Minibinder design against a Geothermobacter YchJ-like protein

This site on the YchJ-like middle NTF2-like domain-containing protein from Geothermobacter posed a problem of mixed chemistry. Aromatic rings lay among glutamines, arginines and acidic side chains, so a binder had to cover nonpolar surface while accommodating charges of both signs.

Target sequence: MKVQPMIAADPETLVRQRVEAFRRRDFGFIYDSYHPEALFRQQFPDRDGYLRYAKEEIASQMRIERFRILKARQRQERAEVIFHQLLMTASGAQESFEMALLERIGGRWLYLGSQRMDRAMFQGRPEELGFADFETAPERIFF

Starting minibinder, 76 residues: MFFQRLIELVRPPLSRFAYFFNFSVLVYGFMLAMEKKGKSDEEMKEIVKMLAEELDKAETAREVAEIIQRFREEYA

Predicted starting complex, target first:
Amino acid sequence: MKVQPMIAADPETLVRQRVEAFRRRDFGFIYDSYHPEALFRQQFPDRDGYLRYAKEEIASQMRIERFRILKARQRQERAEVIFHQLLMTASGAQESFEMALLERIGGRWLYLGSQRMDRAMFQGRPEELGFADFETAPERIFF
Amino acid sequence: MFFQRLIELVRPPLSRFAYFFNFSVLVYGFMLAMEKKGKSDEEMKEIVKMLAEELDKAETAREVAEIIQRFREEYA
């Protein structure tokens, strides 16, 4: 039986909990954090399938070196959180911004997915990045 | 691992794009779906080889995602 993670009181807390889970290789927490309607669930309908993927691909090839939340907004039960991170991968350092999409169900904030933008695609200082910049991003891949 | 060897078949065409880990999620999910439908290791290997050939023709990240989704719909 899996111990349930602490319920995140706000969307930023969930995002931070996910980053710490990646760092601890607690992929069960990552899986359990996803909203039942998330596109992620279509890719990994079985929890053990995701755990297998994460052990084989994420754990050996990716590390979150730096992470910070830049801004967040909430409207009722929906939230968006923009964060800045540096990933160390087998192919080198990857600096990016992400906008996480979250929804609260039954008092729990759950992860719908995110949009990613390479740091190089944004000409300003990270603090100047806004939600509208993700609306015009040339590529949109949600997980 | 067998799935890790299958991922290596698609790594060359996918490495042309900056989003490899996003695509590896899609490919791995596809392989799991095929396994769940009872496809044999040899069937999965042949299908992933065909996928790699199609991915080699892709010019954009969106085309890559669409090709993987089409394979998932057809084979899984």
């Amino acid at each position: 039986m899996k111990v349930q993670p602490m319920i995140a009181a706000d969307p930023e807390t969930l995002v931070r909990q996910r980053v710490e889970a990646f760092r601890r290789r607690d992929f069960g927490f990552i899986y359990d954090s996803y909203h039942p309607e998330a596109l992620f669930r279509q890719q990994f309908p079985d929890r053990d399938g995701y755990l297998r993927y994460a052990k084989e691909e994420i754990a050996s090839q990716m590390r979150i070196e730096r992470f910070r939340i830049l801004k967040a907004r909430q409207r009722q039960e929906r939230a968006e959180v923009i964060f800045h991170q540096l990933l160390m991968t087998a192919s080198g350092a990857q600096e990016s911004f992400e906008m996480a999409l979250l929804e609260r169900i039954g008092g729990r904030w759950l992860y719908l997915g995110s949009q990613r933008m390479d740091r190089a695609m944004f000409q300003g200082r990270p603090e100047e990045l806004g939600f509208a910049d993700f609306e015009t991003a040339p590529e949109r891949i949600f997980f | 691992m067998f799935f890790q060897r299958l991922i290596e078949l698609v790594r060359p065409p996918l490495s042309r794009f900056a989003y490899f880990f996003n695509f590896s999620v899609l490919v791995y999910g596809f392989m799991l779906a095929m396994e769940k439908k009872g496809k044999s290791d040899e069937e999965m290997k042949e299908i992933v080889k065909m996928l790699a050939e199609e991915l080699d023709k892709a010019e954009t990240a969106r085309e890559v995602a669409e090709i993987i989704q089409r394979f998932r719909e057809e084979y899984a």

All structures and outcomes were computed, and none was measured in an experiment. In the starting model, the binder's helix 2 supplied most of the interface, lying against target residues that included Q43, F44, R52, Y53 and F143, with helices 1 and 4 adding further contacts. Each round mutated the incumbent, the best design so far, and was compared with it. Mutations were carried forward only when the variant became the new incumbent.

1. L26Q, in helix 2, ranked worse than the starting design. The leucine had rested against target Q43 and F143, and the glutamine variant could not be placed reliably. A polar amide was probably a poor substitute for hydrocarbon beside the target's phenyl ring.

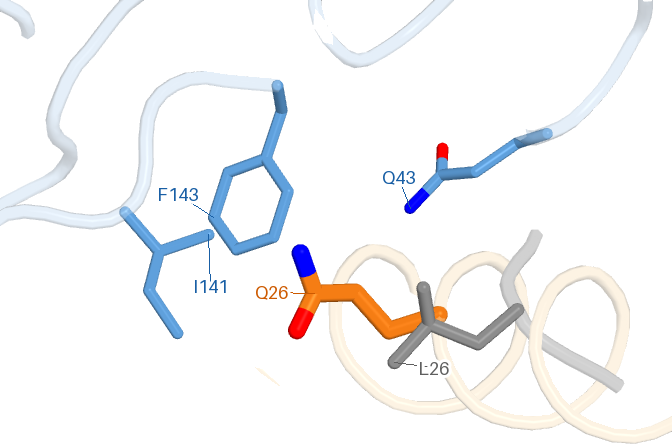
L26Q near target Q43, I141 and F143, with the old side chain gray, the new one orange and target residues blue. Each close-up shows one of several predicted models, with close polar atoms joined by dashes; the text goes by what most predictions agree on, which may be fewer bonds.

2. With A18P in the loop before helix 2 and V25A within that helix, the modelled interface improved greatly, giving a new incumbent. Proline packed against target D118, which alanine had only grazed. A25 kept the valine's contacts with target F44 and Y53 but gave up Q43 and F143. Binder Y19 gained a hydrogen bond to the target's D118 backbone and packing on F143, while binder N22 reached target R116. A stiffer loop or a more closely seated helix could have been responsible; the two mutations were not separated.

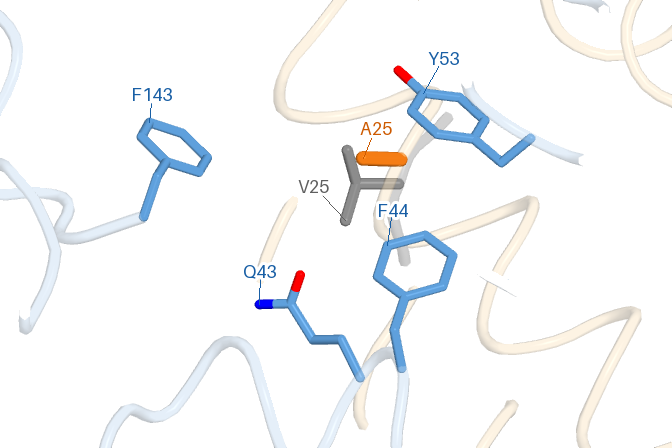
V25A with target Q43, F44, Y53 and F143.

3. L26E and G29M, both in helix 2, came out far behind in the prediction. L26 had packed against target Q43, and G29 had brushed target Q43 and F44. No dependable pose remained, so burial of a charge and crowding by methionine were both possible causes.

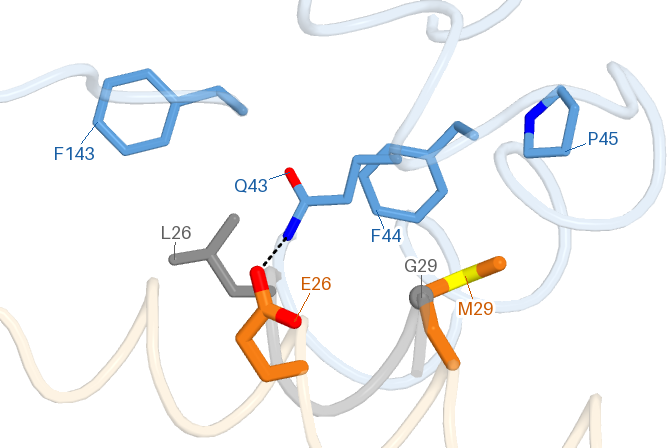
G29M and L26E beside target Q43, F44, P45 and F143.

4. R11T in helix 1 with Y28F in helix 2 ranked worse. Threonine lost the arginine's salt bridge to target E57 and hydrogen bond to Q61. Phenylalanine still lay against target Y53 and E57 but lacked the tyrosine's hydrogen bonds to R52 and E56. Either set of polar contacts could have mattered.

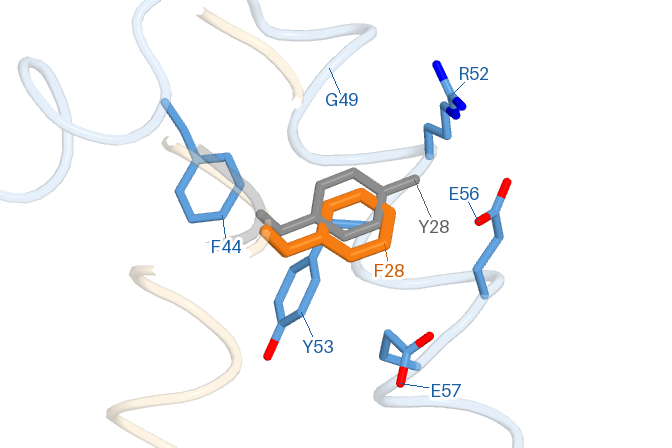
Y28F among target R52, Y53, E56 and E57.

5. Q4H in helix 1 and A25F in helix 2 made the modelled interface deteriorate. Histidine moved the glutamine's hydrogen bonding and packing from target E56 to E57. F25 added contacts with target F40 and Q43, but binder Y19 and F23 both left target F143, suggesting that the larger ring might have displaced its neighbours.

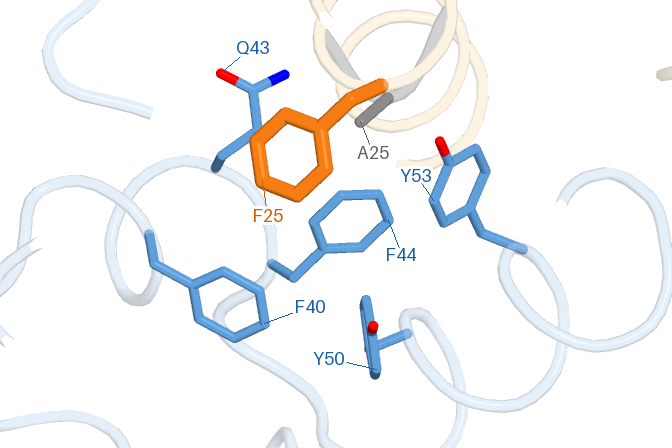
A25F with target F40, Q43, F44 and Y53.

6. F3L in helix 1, paired with R72H in helix 4, came out behind in the prediction. Leucine preserved the packing against target R52. Histidine only skimmed target Q42 and Q43, where arginine had bonded to the backbone of the first and packed against the second. Neither mutation could be singled out.

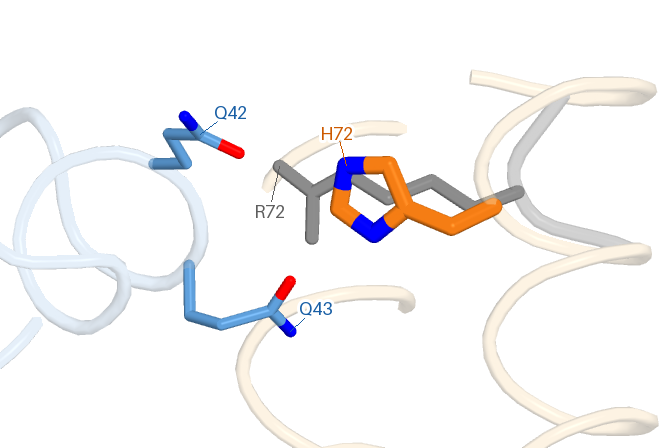
R72H beside target Q42 and Q43.

7. Y19W, in the loop before helix 2, ranked worse. Tryptophan kept packing against target R116, D118 and F143 and added M117, but lost I141 and the hydrogen bond to the D118 backbone. Binder P18 also came away from target D118. The bulkier ring apparently could not reproduce the tyrosine's fit.

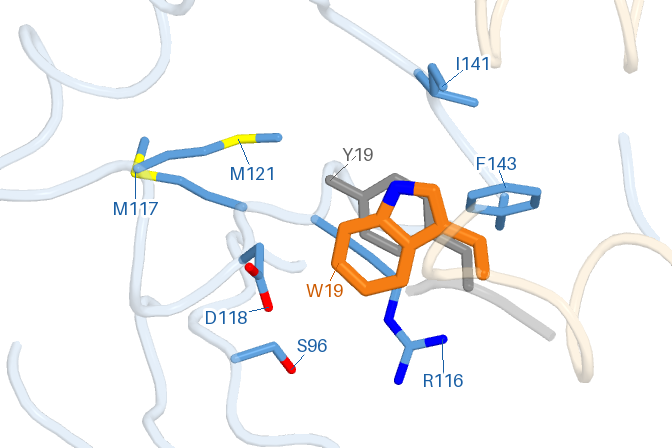
Y19W with target R116, M117, D118, I141 and F143.

8. Under L26T and G29S, both in helix 2, the modelled interface deteriorated sharply. Threonine made only glancing contact with target Q43, where leucine had packed, while serine pressed on target Q43 and F44 more than glycine had. Binder Y19 and F23 lost packing on target F143, as did binder N22 on target R116. As in round 3, polarity at position 26 or added bulk at 29 may have unseated the helix.

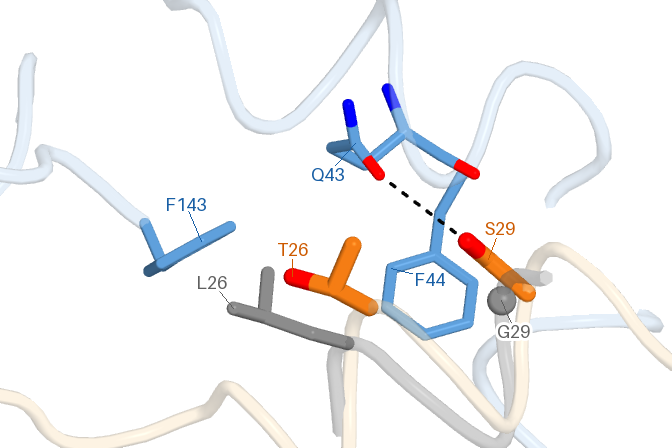
G29S and L26T near target Q43, F44 and F143.

9. Y28Q, alone in helix 2, ranked far worse. Tyrosine had hydrogen-bonded to target R52 and E56 while packing against them and against Y53 and E57. With glutamine the binder's placement became uncertain, suggesting that a flexible amide could not replace the broad aromatic surface.

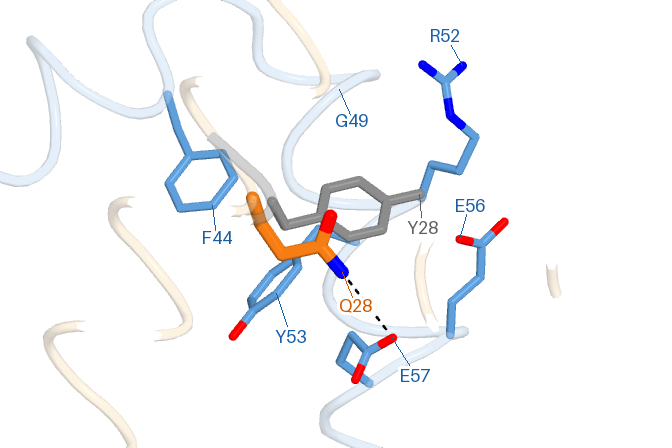
Y28Q with target R52, Y53, E56 and E57.

10. M1S at the N-terminus and N22D in helix 2 came out ahead in the prediction, and both joined the incumbent. Serine formed a hydrogen bond to target E56, which methionine had hardly reached. Aspartate turned the asparagine's hydrogen bond with target R116 into a salt bridge, though packing on F143 was lost. Both new interactions suited their charged partners, and either could have supplied the gain.

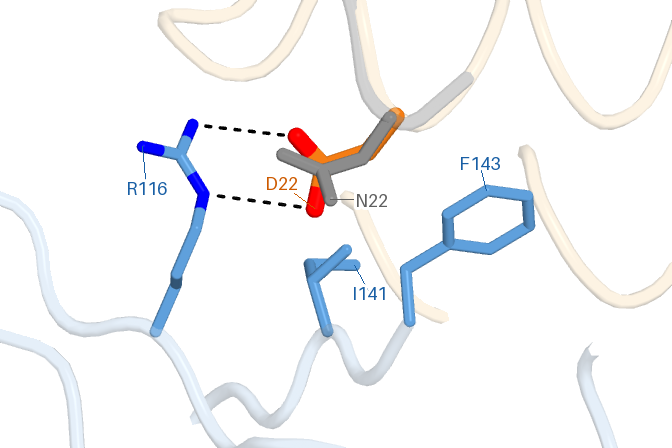
N22D beside target R116, I141 and F143.

11. R72G, in helix 4, ranked about level and was not kept. Glycine gave up the hydrogen bond to the target's Q42 backbone and the packing on Q43. Meanwhile binder Y19 reached target M117, and binder T60 and R62 engaged target E139. The arginine's contacts seemed dispensable, or were offset by these gains.

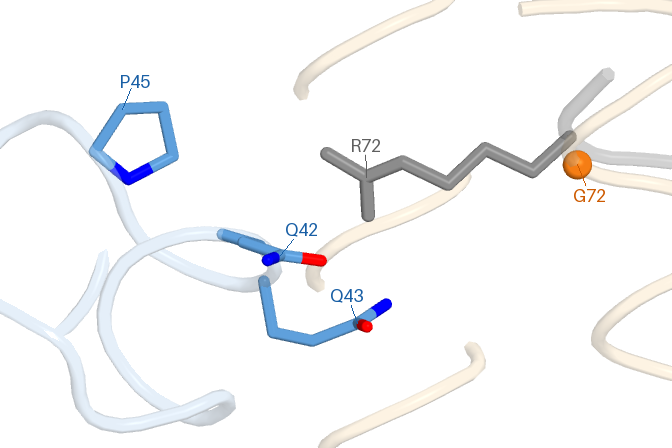
R72G near target Q42, Q43 and P45.

12. R11V in helix 1 plus Y28E in helix 2 fell far behind in the prediction, leaving no trustworthy pose. Valine could not supply the arginine's salt bridge to target E57. Glutamate removed the ring and would have put negative charge near target E56 and E57, so repulsion plausibly compounded the loss.

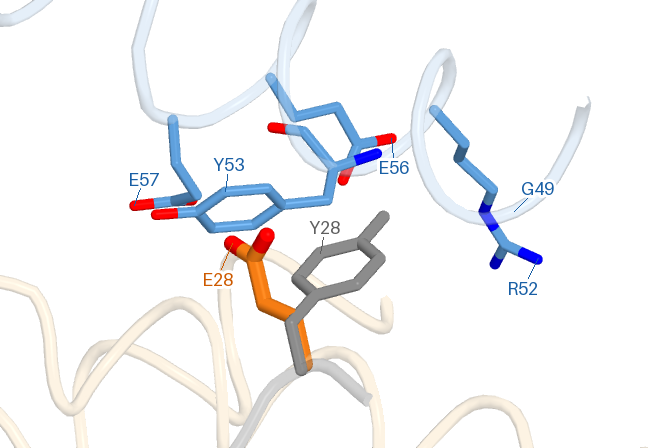
Y28E, overlaid on the earlier design's pose, with target R52, Y53, E56 and E57.

13. Y28R and F30M, both in helix 2, ranked far worse, and the complex could not be modelled with confidence. F30 had made no lasting target contact, although it might have supported the binder's fold. Losing the ring at position 28 was a likely cause, given round 9, even though arginine's charge complemented target E56 and E57.

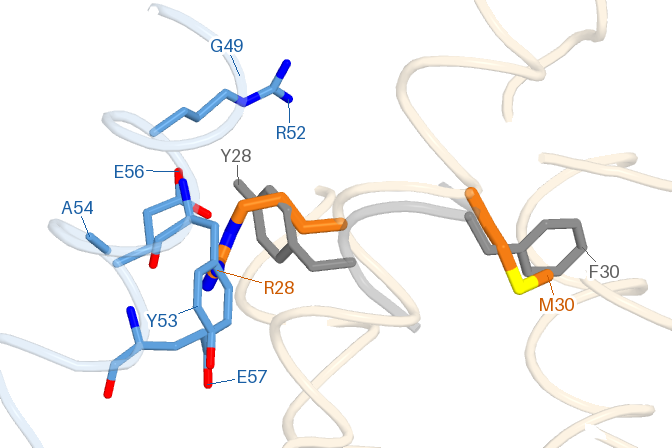
Y28R and F30M, overlaid on the earlier design's pose, with target R52, Y53, E56 and E57.

14. L26V, in helix 2, left the ranking essentially unchanged, and the incumbent stayed. Valine kept the contact with target Q43 and added F143, while binder S24 lost its hydrogen bond to target Y53. Set against the polar replacements, this suggested that hydrophobic character mattered more here than exact size.

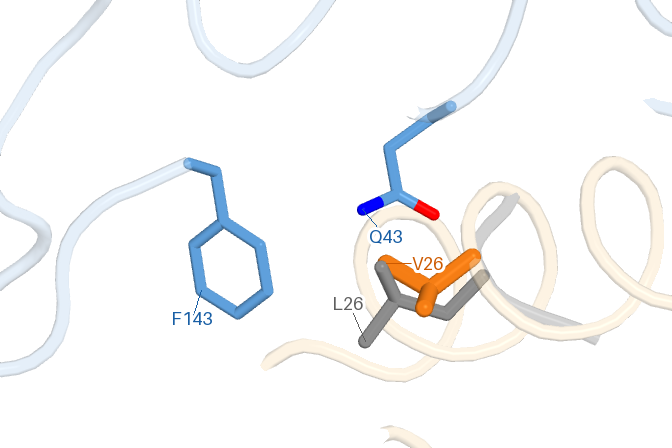
L26V beside target Q43 and F143.

15. With S1D at the N-terminus and the loop reversion P18A, the modelled interface deteriorated. Aspartate gained a salt bridge to target R52 but sat near the like charge of E56, the serine's former partner. Alanine lost the proline's close packing on target D118. Repulsion, a looser loop or both may have outweighed the new bridge.

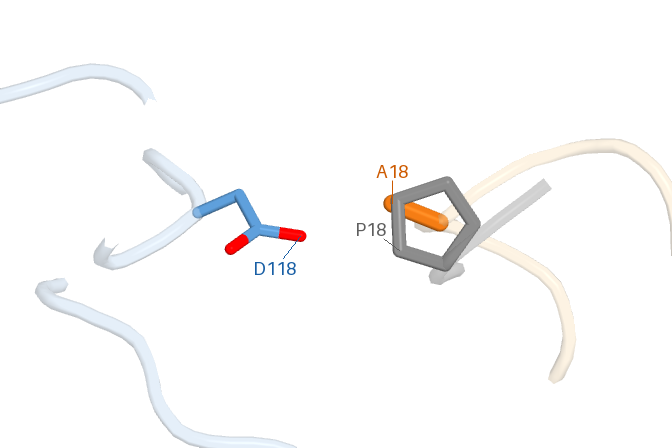
P18A next to target D118.

16. Y19F in the loop and E35K in helix 2 came out far behind in the prediction, with no reliable placement. Y19 had hydrogen-bonded to the target's D118 backbone, and E35 had formed a salt bridge with target R52. Removing the hydroxyl and facing arginine with lysine were both plausible liabilities.

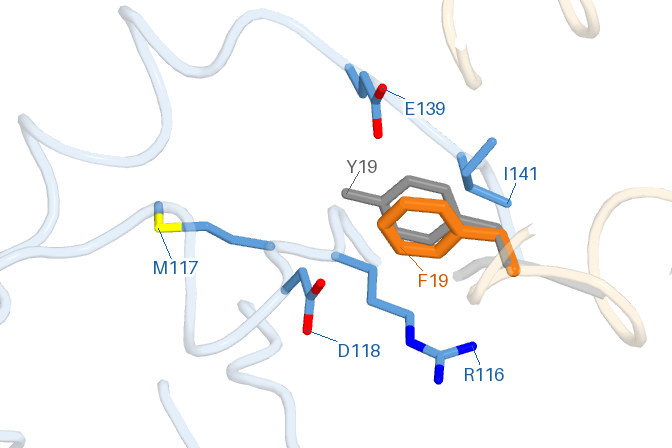
Y19F with target R116, M117, D118 and I141.

17. F20A, near the start of helix 2, ranked better and became the incumbent. Phenylalanine had held no consistent target contact. With alanine, the backbones of binder residues 20 and 21 hydrogen-bonded to target Q94, although residue 21 lost its backbone bond to target Y53. Binder F21 also reached target I58, and binder Y19 target M117. Trimming the ring probably let the main chain approach the target's strand.

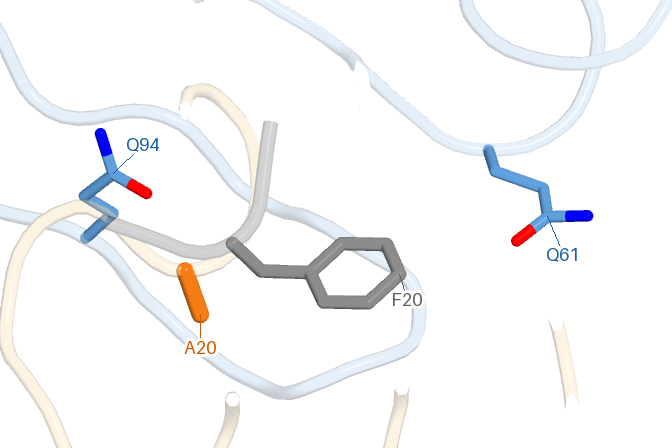
F20A near target Q61 and Q94.

18. L32W, in helix 2, ranked far worse. Leucine had packed against target F44, G49 and R52; tryptophan kept the latter two but exchanged F44 for D46 and D48. The indole was probably too large for the leucine's place and settled on less suitable, acidic surface.

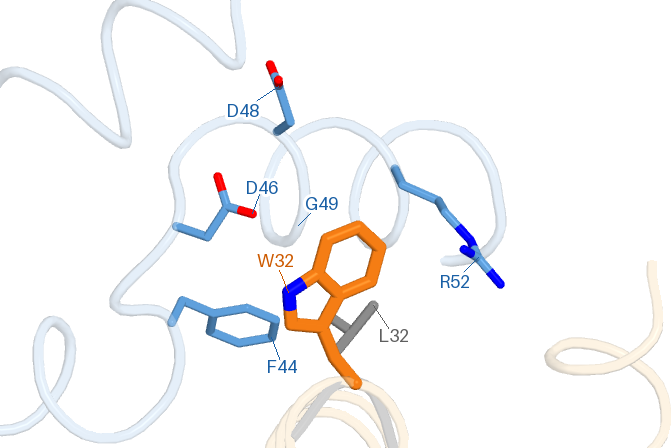
L32W among target F44, D46, D48, G49 and R52.

The best design overall came from round 17. It carried M1S, A18P, F20A, N22D and V25A, ranked far better than the start, and had a confidently predicted interface.

Final sequence: SFFQRLIELVRPPLSRFPYAFDFSALVYGFMLAMEKKGKSDEEMKEIVKMLAEELDKAETAREVAEIIQRFREEYA

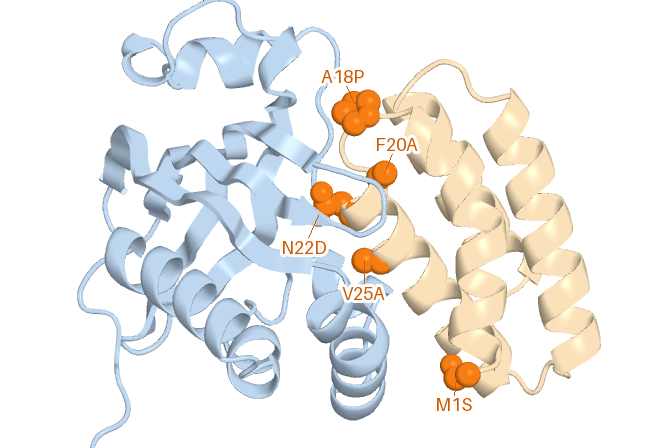
The final complex, with the target pale blue, the binder pale orange and side chains that differ from the start as orange spheres.

The predictions favored an interface carried by helix 2 and the loop before it. Its main packing residues included tyrosine at binder position 28 against target Y53, E56 and E57, tyrosine at 19 bonded to the target's D118 backbone, leucine or valine at 26 by target Q43 and F143, and leucine at 32 against target F44. Small side chains accompanied them: alanine at 20 and, on evidence from paired mutations only, alanine at 25 and glycine at 29, with proline at 18 in the loop.

Around this core, the favored designs matched the target's charges, pairing binder D22 with target R116, binder E35 with target R52, binder R11 with target E57, and neutral binder S1 with target E56, although none of these was varied alone. The predictions argued against nonaromatic residues at binder position 28, polar ones at 26, tryptophan at 19 or 32, and probably added bulk at 25 or 29 and like charges facing each other across the interface.